The target is a GCN5 family acetyltransferase from Streptomycetaceae.

Target sequence: MLTTDRLRLRPLTTNDADWWVHLHADEEVGRYVGHYTHAQATTRLHDIQQQWTERGHGLCAVELRTTGETIGRCGLNWWEQFQETEIGWTFARPHWGHGYATEAARAVLDWGFGPLGLDRITAMIHHGNTGSTAVAARLGFTPLREDTVLDRPCTVYALDR

Starting minibinder sequence: PIIWEPILDALQLVSKPGHTEEDYAAAERDLEEMAVDYGLTEEEQAAVREEFRKAKAKGKAKS

Predicted complex (target, then binder):
């Protein structure tokens, strides 16, 4: 459990499946990250729970402290293919424009570099996703490399301890 | 088009050890459904199939 001025971050579980489907179903929210059926969301959330058990990190639900509403997701994911720990964030459209993505991601980064002892965290961002690129810039990420994922170009950004 | 996270997440899961052949078949169906739903071209669908074969081989080698 991580806490900020406005937010509480808790590990995601399979109980979040309906919310997960709803979050990604919004056309603008899911534009670069994709959509899930309920079965796919349940499978993904089960894997996220396993990552928490196996690695001590994973994706979190982001809740507003004042209302308890779940407004987004943010956390760390190990990519075996790249041998990298990536940070990702996705927030529901009504909650855009309040700095929540930056606030949540900063807490995750502080935890990743501090208690977890990570040396580097990356962010893979599709070239057209200017909103996520702006968040990465505010957090101090800088370009590490250009890459292609499933035949699509992206920039991999990095932040070092 | 929206193409990355669920496909990458599924490929990552496939690359882990401990899956049965039934698990692989289900994952392959899910990847194929996602690729069609996201509107991937035939070439992009072939890339997904190739990444599935590589992820499966990696998962089996770790088992």
């Amino acid at each position: 459990m991580l806490t900020t001025d406005r937010l509480r971050l808790r590990p995601l579980t399979t109980n979040d499946a309906d919310w997960w489907v709803h979050l990604h179903a919004d056309e603008e929210v899911g534009r670069y990250v994709g959509h899930y059926t309920h079965a796919q969301a349940t499978t993904r959330l089960h894997d996220i729970q396993q990552q928490w058990t196996e690695r001590g990190h994973g994706l979190c639900a982001v809740e507003l402290r004042t209302t308890g509403e779940t407004i987004g997701r943010c956390g760390l994911n190990w990519w075996e293919q790249f041998q990298e720990t990536e940070i990702g964030w996705t927030f529901a459209r009504p909650h855009w424009g309040h700095g929540y993505a930056t606030e949540a991601a900063r807490a995750v980064l502080d935890w990743g570099f501090g208690p977890l002892g990570l040396d580097r965290i990356t962010a893979m961002i599709h070239h057209g996703n200017t909103g996520s690129t702006a968040v990465a810039a505010r957090l101090g990420f800088t370009p590490l490399r250009e890459d292609t994922v499933l035949d699509r170009p992206c920039t991999v950004y990095a932040l070092d301890r | 088009p929206i193409i990355w996270e669920p496909i990458l997440d599924a490929l990552q899961l496939v690359s882990k050890p401990g899956h049965t052949e039934e698990d692989y078949a289900a994952a392959e169906r899910d990847l194929e459904e996602m690729a069609v739903d996201y509107g991937l071209t035939e070439e992009e669908q072939a890339a997904v199939r190739e990444e599935f074969r590589k992820a499966k081989a990696k998962g089996k080698a770790k088992s």

All structures and binding outcomes here are computed predictions, with no experimental measurements behind them.

## Step 1

The predicted effect of p.Leu40Met + p.Glu43Lys on binding, judged against the starting design, is an improvement. In a binder loop, Met40 reaches target Leu150, where leucine made no steady contact. In helix 3, Lys43 rests against target Asp151, which glutamate only grazed. Added hydrophobic contact and relief of charge repulsion may both contribute, and both edits are carried forward.

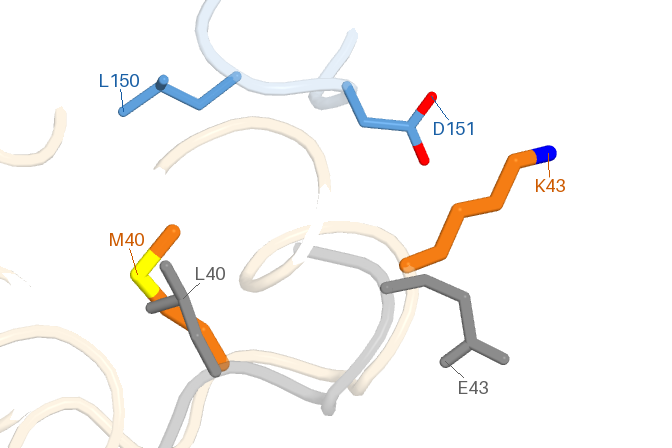
Edits p.Leu40Met + p.Glu43Lys beside target Leu150 and Asp151, with old side chains gray, new ones orange and target residues blue. Only one of the repeated predictions is pictured each time, with dashes for its possible hydrogen bonds; the discussion ignores those that don't recur across predictions.

## Step 2

The p.Glu5Gln + p.Pro6Ala + p.Gln12Ile form is predicted to grip the target less tightly than the best design so far. In helix 1, Gln5 trades salt bridges to target Arg44 and Arg73 for a hydrogen bond to Arg73, and Ile12 loses the hydrogen bond to the target's Glu80 backbone. These losses may outweigh Ala6's new backbone hydrogen bond with target Val33.

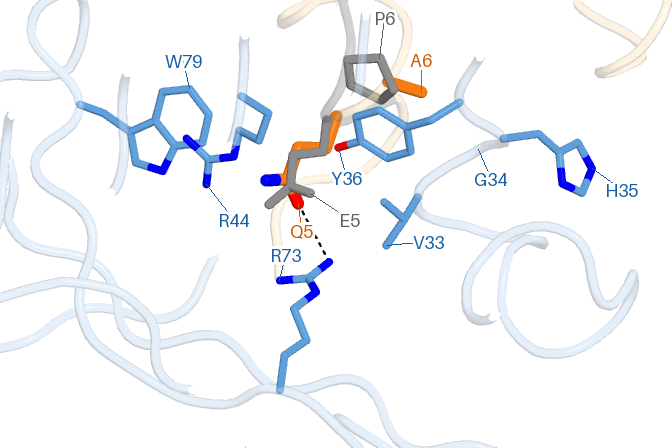
Edits p.Glu5Gln + p.Pro6Ala with target Val33, Tyr36, Arg44 and Arg73.

## Step 3

Introducing p.Asp9Tyr + p.Leu11Asn + p.Met34Ser is expected to lower binding. In helix 1, Tyr9 spreads over target Thr43, Arg44 and Trp79 and hydrogen-bonds to Asp47, but gives up the Arg44 salt bridge. Binder Asn11 loses leucine's marginal contacts, while Ser34 in helix 2 replaces packing against target Gln40 with a hydrogen bond. No single edit can be blamed.

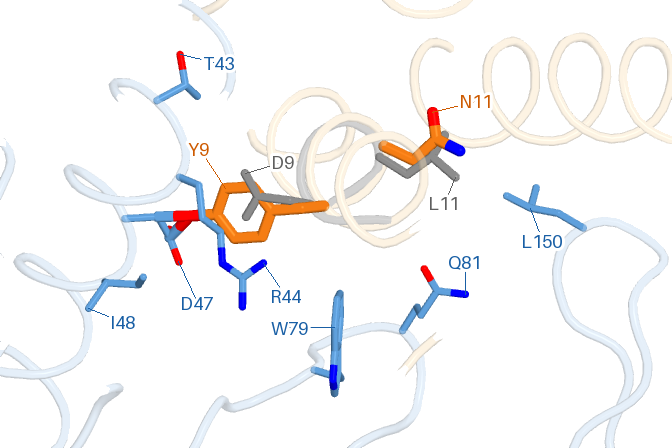
Edits p.Asp9Tyr + p.Leu11Asn with target Arg44, Asp47, Trp79 and Gln81.

## Step 4

The modelled affinity of p.Tyr38Gln is much higher than that of the best design so far. In helix 2, Gln38 keeps tyrosine's hydrogen bond to the target's His35 backbone and adds one to its side chain. Neighboring binder Asp37 also gains a backbone hydrogen bond to His35. The slimmer amide may let this helix settle against the target loop. The edit is kept.

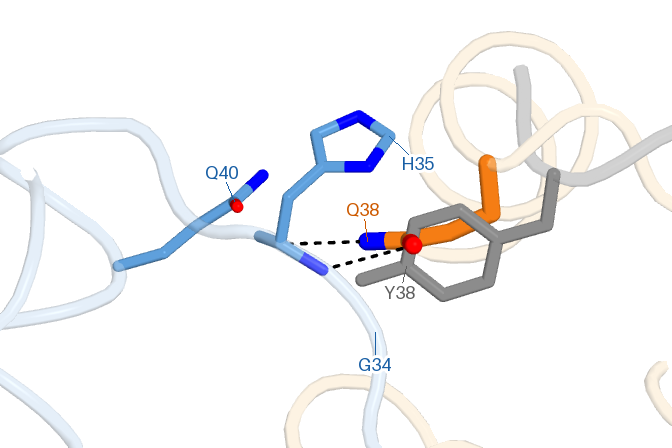
Edit p.Tyr38Gln with target Gly34, His35 and Gln40.

## Step 5

Variant p.Asp9Val + p.Ala47Phe + p.Glu51Val behaves in prediction as a severely compromised binder. Val9 touches target Trp79 but forfeits the Arg44 salt bridge. In helix 3, Phe47 adds contact with target Asp151, while Val51 loses target Leu150. Valine's low helix propensity could add to the cost, though the edits are not separated.

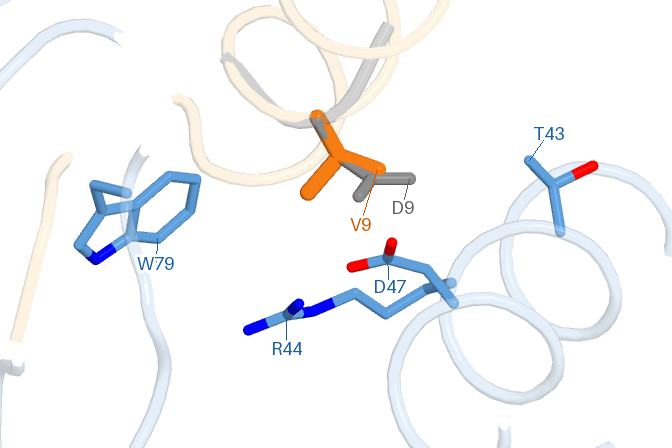
Edit p.Asp9Val with target Arg44, Asp47 and Trp79.

## Step 6

In the p.Ile3Leu variant, predicted recognition of the target is poorer than in the best design so far. Leu3, in the binder's N-terminal loop, still touches target His126 and Arg152. It also takes over the backbone hydrogen bond to target Tyr32 from binder Trp4, which now pairs with target Val33. This shifted pairing may be less favorable, but the contacts offer no clear explanation.

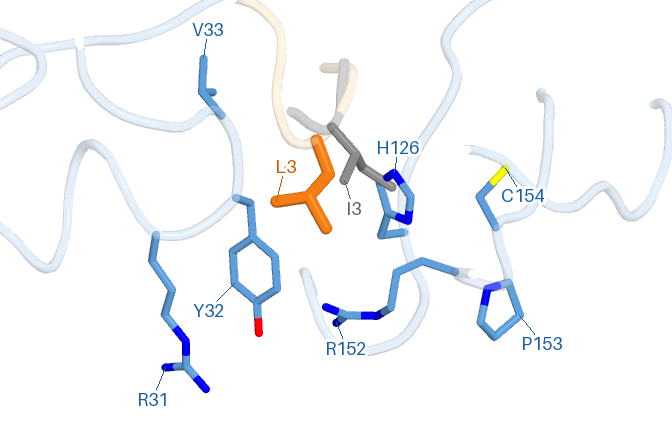
Edit p.Ile3Leu with target Tyr32, Val33, His126 and Arg152.

## Step 7

The computed effect of p.Lys43Ala + p.Glu44Gln on binding is roughly neutral. In helix 3, Ala43 only brushes target Asp151, and Gln44 exchanges the salt bridge to target Arg152 for contact with Asp151. A new salt bridge between binder Lys16 and target Asp47 may compensate. Neither edit is kept.

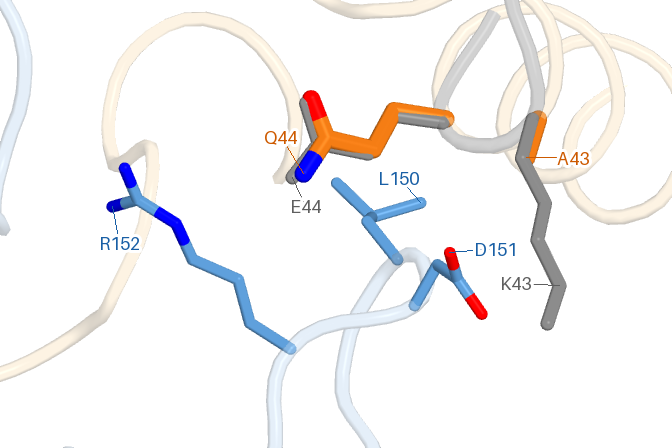
Edits p.Lys43Ala + p.Glu44Gln with target Asp151 and Arg152.

## Step 8

The p.Pro1Met + p.Trp4Phe + p.Asp9Met form is predicted to hold the target more tightly. Where proline touched target Trp89 and Ile125, Met1 lies against Gly88 and Trp89 and hydrogen-bonds through its backbone to Glu86 and Met124, all in target strands. Phe4 preserves tryptophan's contacts with target Tyr32, Leu150 and Arg152.

Met9 loses the salt bridge to target Arg44 but stays against it, and removes a negative charge from beside target Asp47. Firmer terminal anchoring and reduced repulsion are both plausible causes. All three edits are carried forward.

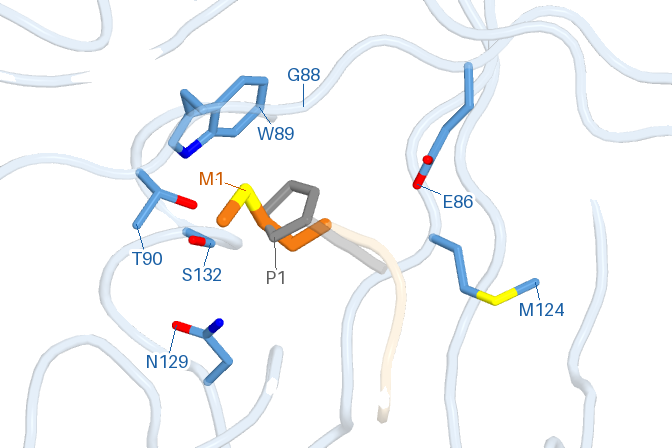
Edit p.Pro1Met with target Glu86, Gly88, Trp89 and Met124.

## Step 9

Introducing p.Ser15Thr + p.Met34Glu is expected to leave binding essentially intact. Thr15 in helix 1 gains only a glancing contact with target Glu80, and Glu34 loses most of methionine's contact with target Gln40. Both positions appear peripheral, and neither edit is retained.

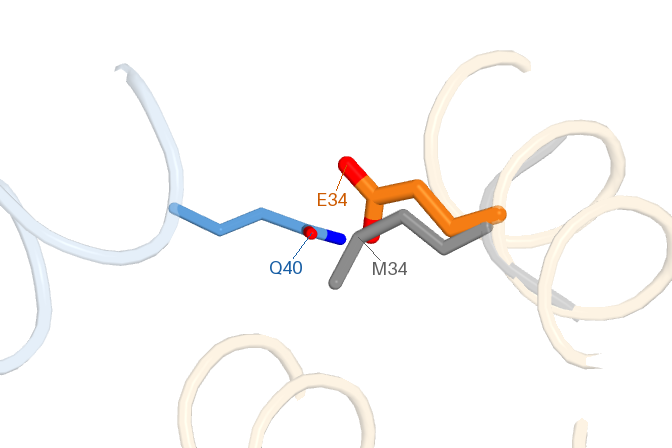
Edit p.Met34Glu with target Gln40.

## Step 10

The predicted affinity of p.Ile2Pro + p.Leu8Asn + p.Lys58Arg is about that of the best design so far. Pro2 keeps target Trp79 and Phe82 but loses Glu86 and Met124. In helix 1, Asn8 leaves target Phe82, Val149 and Leu150 for Trp79, while Arg58 in helix 3 scarcely reaches target Gln81. New contacts from binder Ile3 to target Tyr32 and His126 may offset the losses. The edits are set aside.

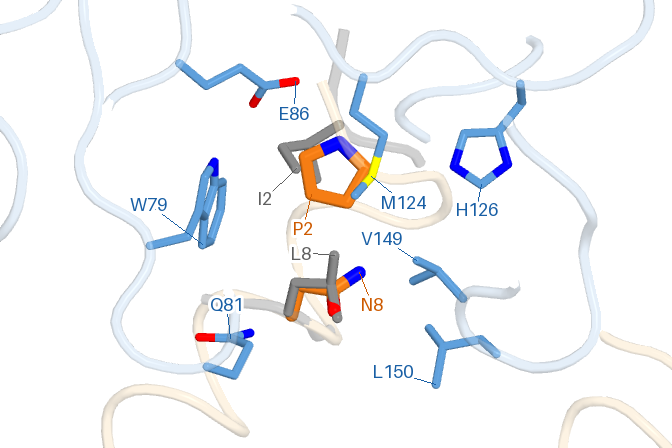
Edits p.Ile2Pro + p.Leu8Asn with target Trp79, Met124, Val149 and Leu150.

## Step 11

Variant p.Met9Phe + p.Gln38Phe is modelled as a weaker binder. Phe9 adds contact with target Thr43 and Trp79, and Phe38 lies against target Gly34 and His35. However, binder positions 37 and 38 both lose their hydrogen bonds to His35. That loss is a plausible cause given step 4, although Phe9 may contribute.

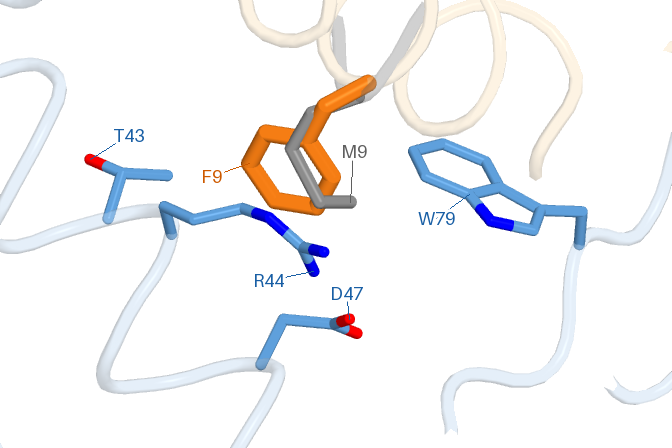
Edit p.Met9Phe with target Thr43, Arg44, Asp47 and Trp79.

## Step 12

With p.Gln12Leu, computed recognition of the target about equals that of the best design so far. Leucine loses the hydrogen bond to the target's Glu80 backbone but sits against Glu80 and Gln81, suggesting that this bond is replaceable. The binder keeps Gln12.

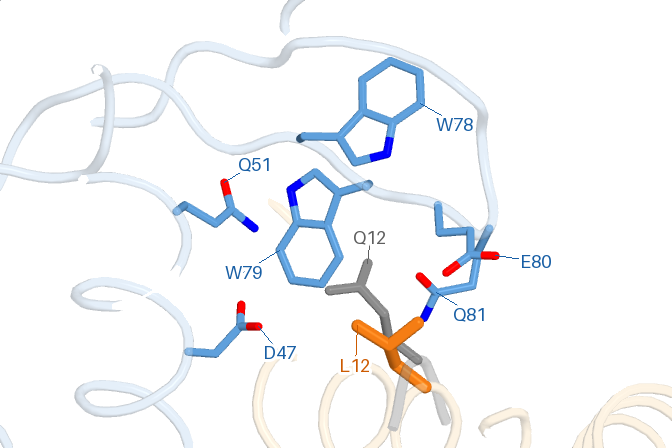
Edit p.Gln12Leu with target Trp79, Glu80 and Gln81.

## Step 13

The predicted effect of p.Glu5Met on binding is a large reduction. Methionine retains contact with target Val33 and Trp79, but loses the hydrogen bond to Tyr36 and the salt bridges to Arg44 and Arg73. This isolated edit suggests that the basic site needs a carboxylate, which a nonpolar chain of similar length cannot replace.

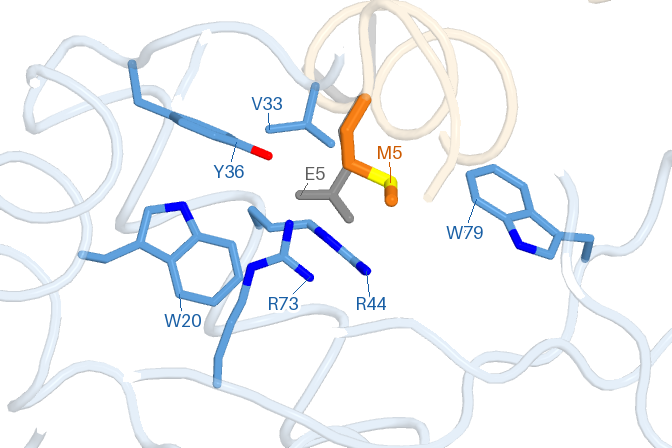
Edit p.Glu5Met with target Tyr36, Arg44, Arg73 and Trp79.

## Step 14

The p.Met1Ile + p.Ile2Met form is expected to grip the target about as tightly as the best design so far. Ile1 loses the backbone hydrogen bond to target Met124 but gains contact with Ile125 and Ser132. Met2 keeps isoleucine's partners except target Glu86. The terminus seems to tolerate this hydrophobic swap, which is not carried forward.

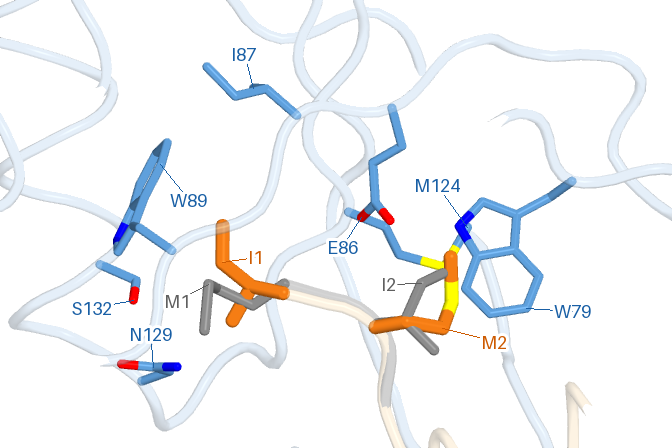
Edits p.Met1Ile + p.Ile2Met with target Trp79, Glu86, Trp89 and Met124.

## Step 15

Introducing p.Glu5Tyr + p.Gln38Tyr is predicted to lower binding sharply. Tyr5 hydrogen-bonds to target Arg44 but loses the salt bridges and the backbone pairing with target Val33. Tyr38 still bonds to the target's His35 backbone, while binder Asp37 loses its bond to that residue. Steps 4 and 13 suggest that both edits carry a cost.

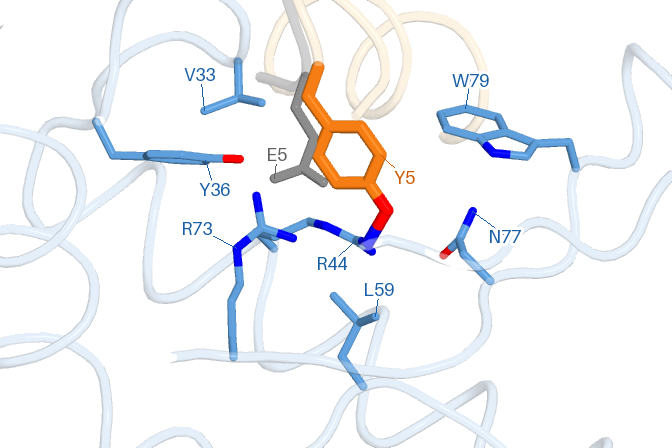
Edit p.Glu5Tyr with target Val33, Arg44, Arg73 and Trp79.

## Step 16

The computed affinity of p.Met1Phe + p.Glu44Asp is far below that of the best design so far. Phe1 reaches target Ser132 but loses its backbone hydrogen bond to Glu86. The shorter Asp44 keeps the salt bridge to target Arg152 without the accompanying packing, and binder Met40 and Lys43 lose hold of target Leu150 and Asp151. A poorly fitting ring, looser contact with this target loop, or both could be responsible.

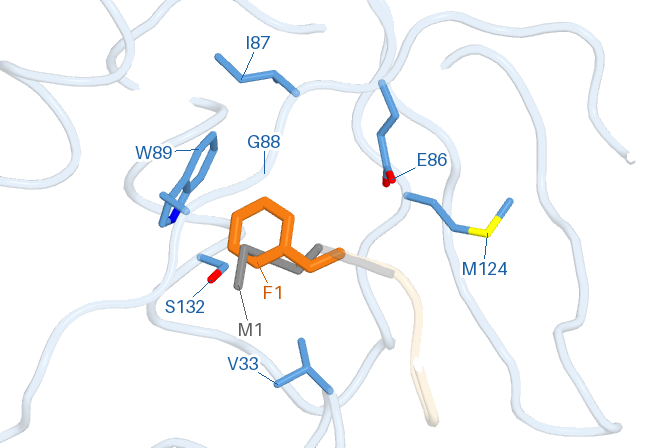
Edit p.Met1Phe with target Glu86, Trp89, Met124 and Ser132.

## Step 17

Variant p.Glu5Gln + p.Met34Tyr + p.Gln38Thr is modelled as a greatly weakened binder. Gln5 hydrogen-bonds to target Tyr36 and Arg44 but cannot form salt bridges. Binder Thr38 and Asp37 lose their bonds to target His35, although Tyr34 gains one to its backbone. The lost charge and the shortened side chain at position 38 probably both matter.

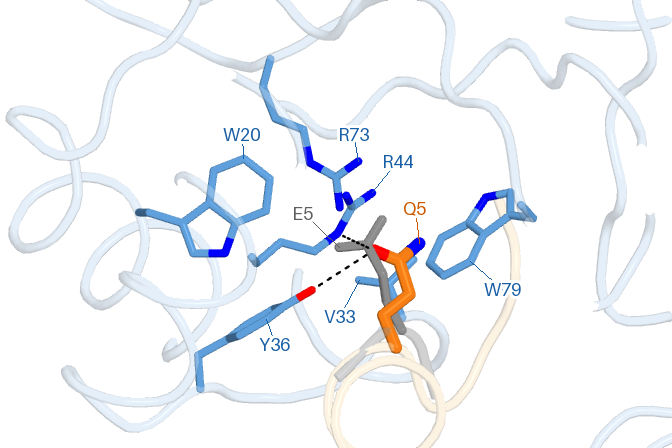
Edit p.Glu5Gln with target Tyr36, Arg44 and Arg73.

## Step 18

In the p.Glu5Asp variant, predicted recognition of the target roughly matches that of the best design so far. Aspartate keeps the bonds to target Val33 and Tyr36 and the Arg44 salt bridge, losing only the bridge to Arg73. Charge therefore seems to matter more here than length. The binder keeps Glu5.

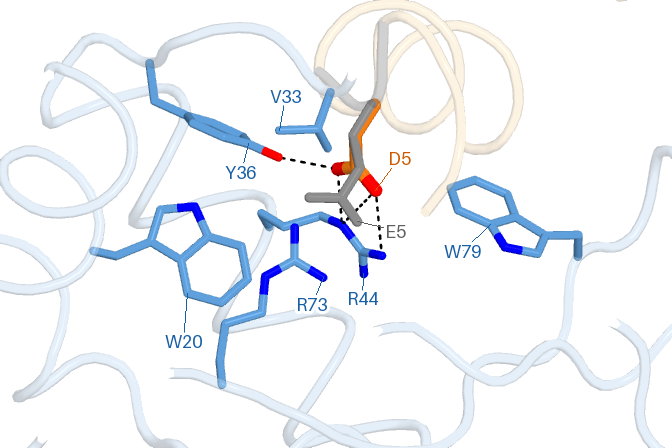
Edit p.Glu5Asp with target Val33, Tyr36, Arg44 and Arg73.

## Best design overall

The step 8 design ranks highest, with predicted binding far better than that of the start. It carries p.Pro1Met + p.Trp4Phe + p.Asp9Met + p.Tyr38Gln + p.Leu40Met + p.Glu43Lys.

Final sequence: MIIFEPILMALQLVSKPGHTEEDYAAAERDLEEMAVDQGMTEKEQAAVREEFRKAKAKGKAKS

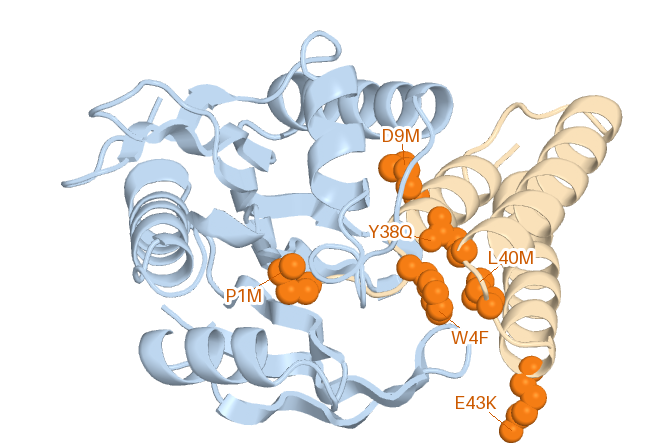
The final complex, with the target pale blue, the binder pale orange and side chains that differ from the start as orange spheres.

## What the predictions favor

The clearest preferences are an acidic side chain at binder position 5, facing target Tyr36, Arg44 and Arg73, and glutamine at position 38, hydrogen-bonding to target His35. The predictions also favor a hydrophobic N-terminal loop with backbone bonds to the target: methionine or isoleucine at positions 1 and 2, isoleucine at 3, and an aromatic ring retained at 4.

Support elsewhere comes from combined edits. It points to methionine at binder position 9, between target Arg44 and Asp47, and to binder Met40, Lys43 and Glu44 along the target loop from Leu150 to Arg152. Positions 43 and 44 tolerate a neutral pair, and positions 12, 15 and 34 also accept some change.

The predictions argue against an uncharged residue at position 5, leucine at 3 and tyrosine at 38. Less certainly, they disfavor phenylalanine or threonine at 38, aromatic residues or valine at 9, and phenylalanine at 1 combined with aspartate at 44.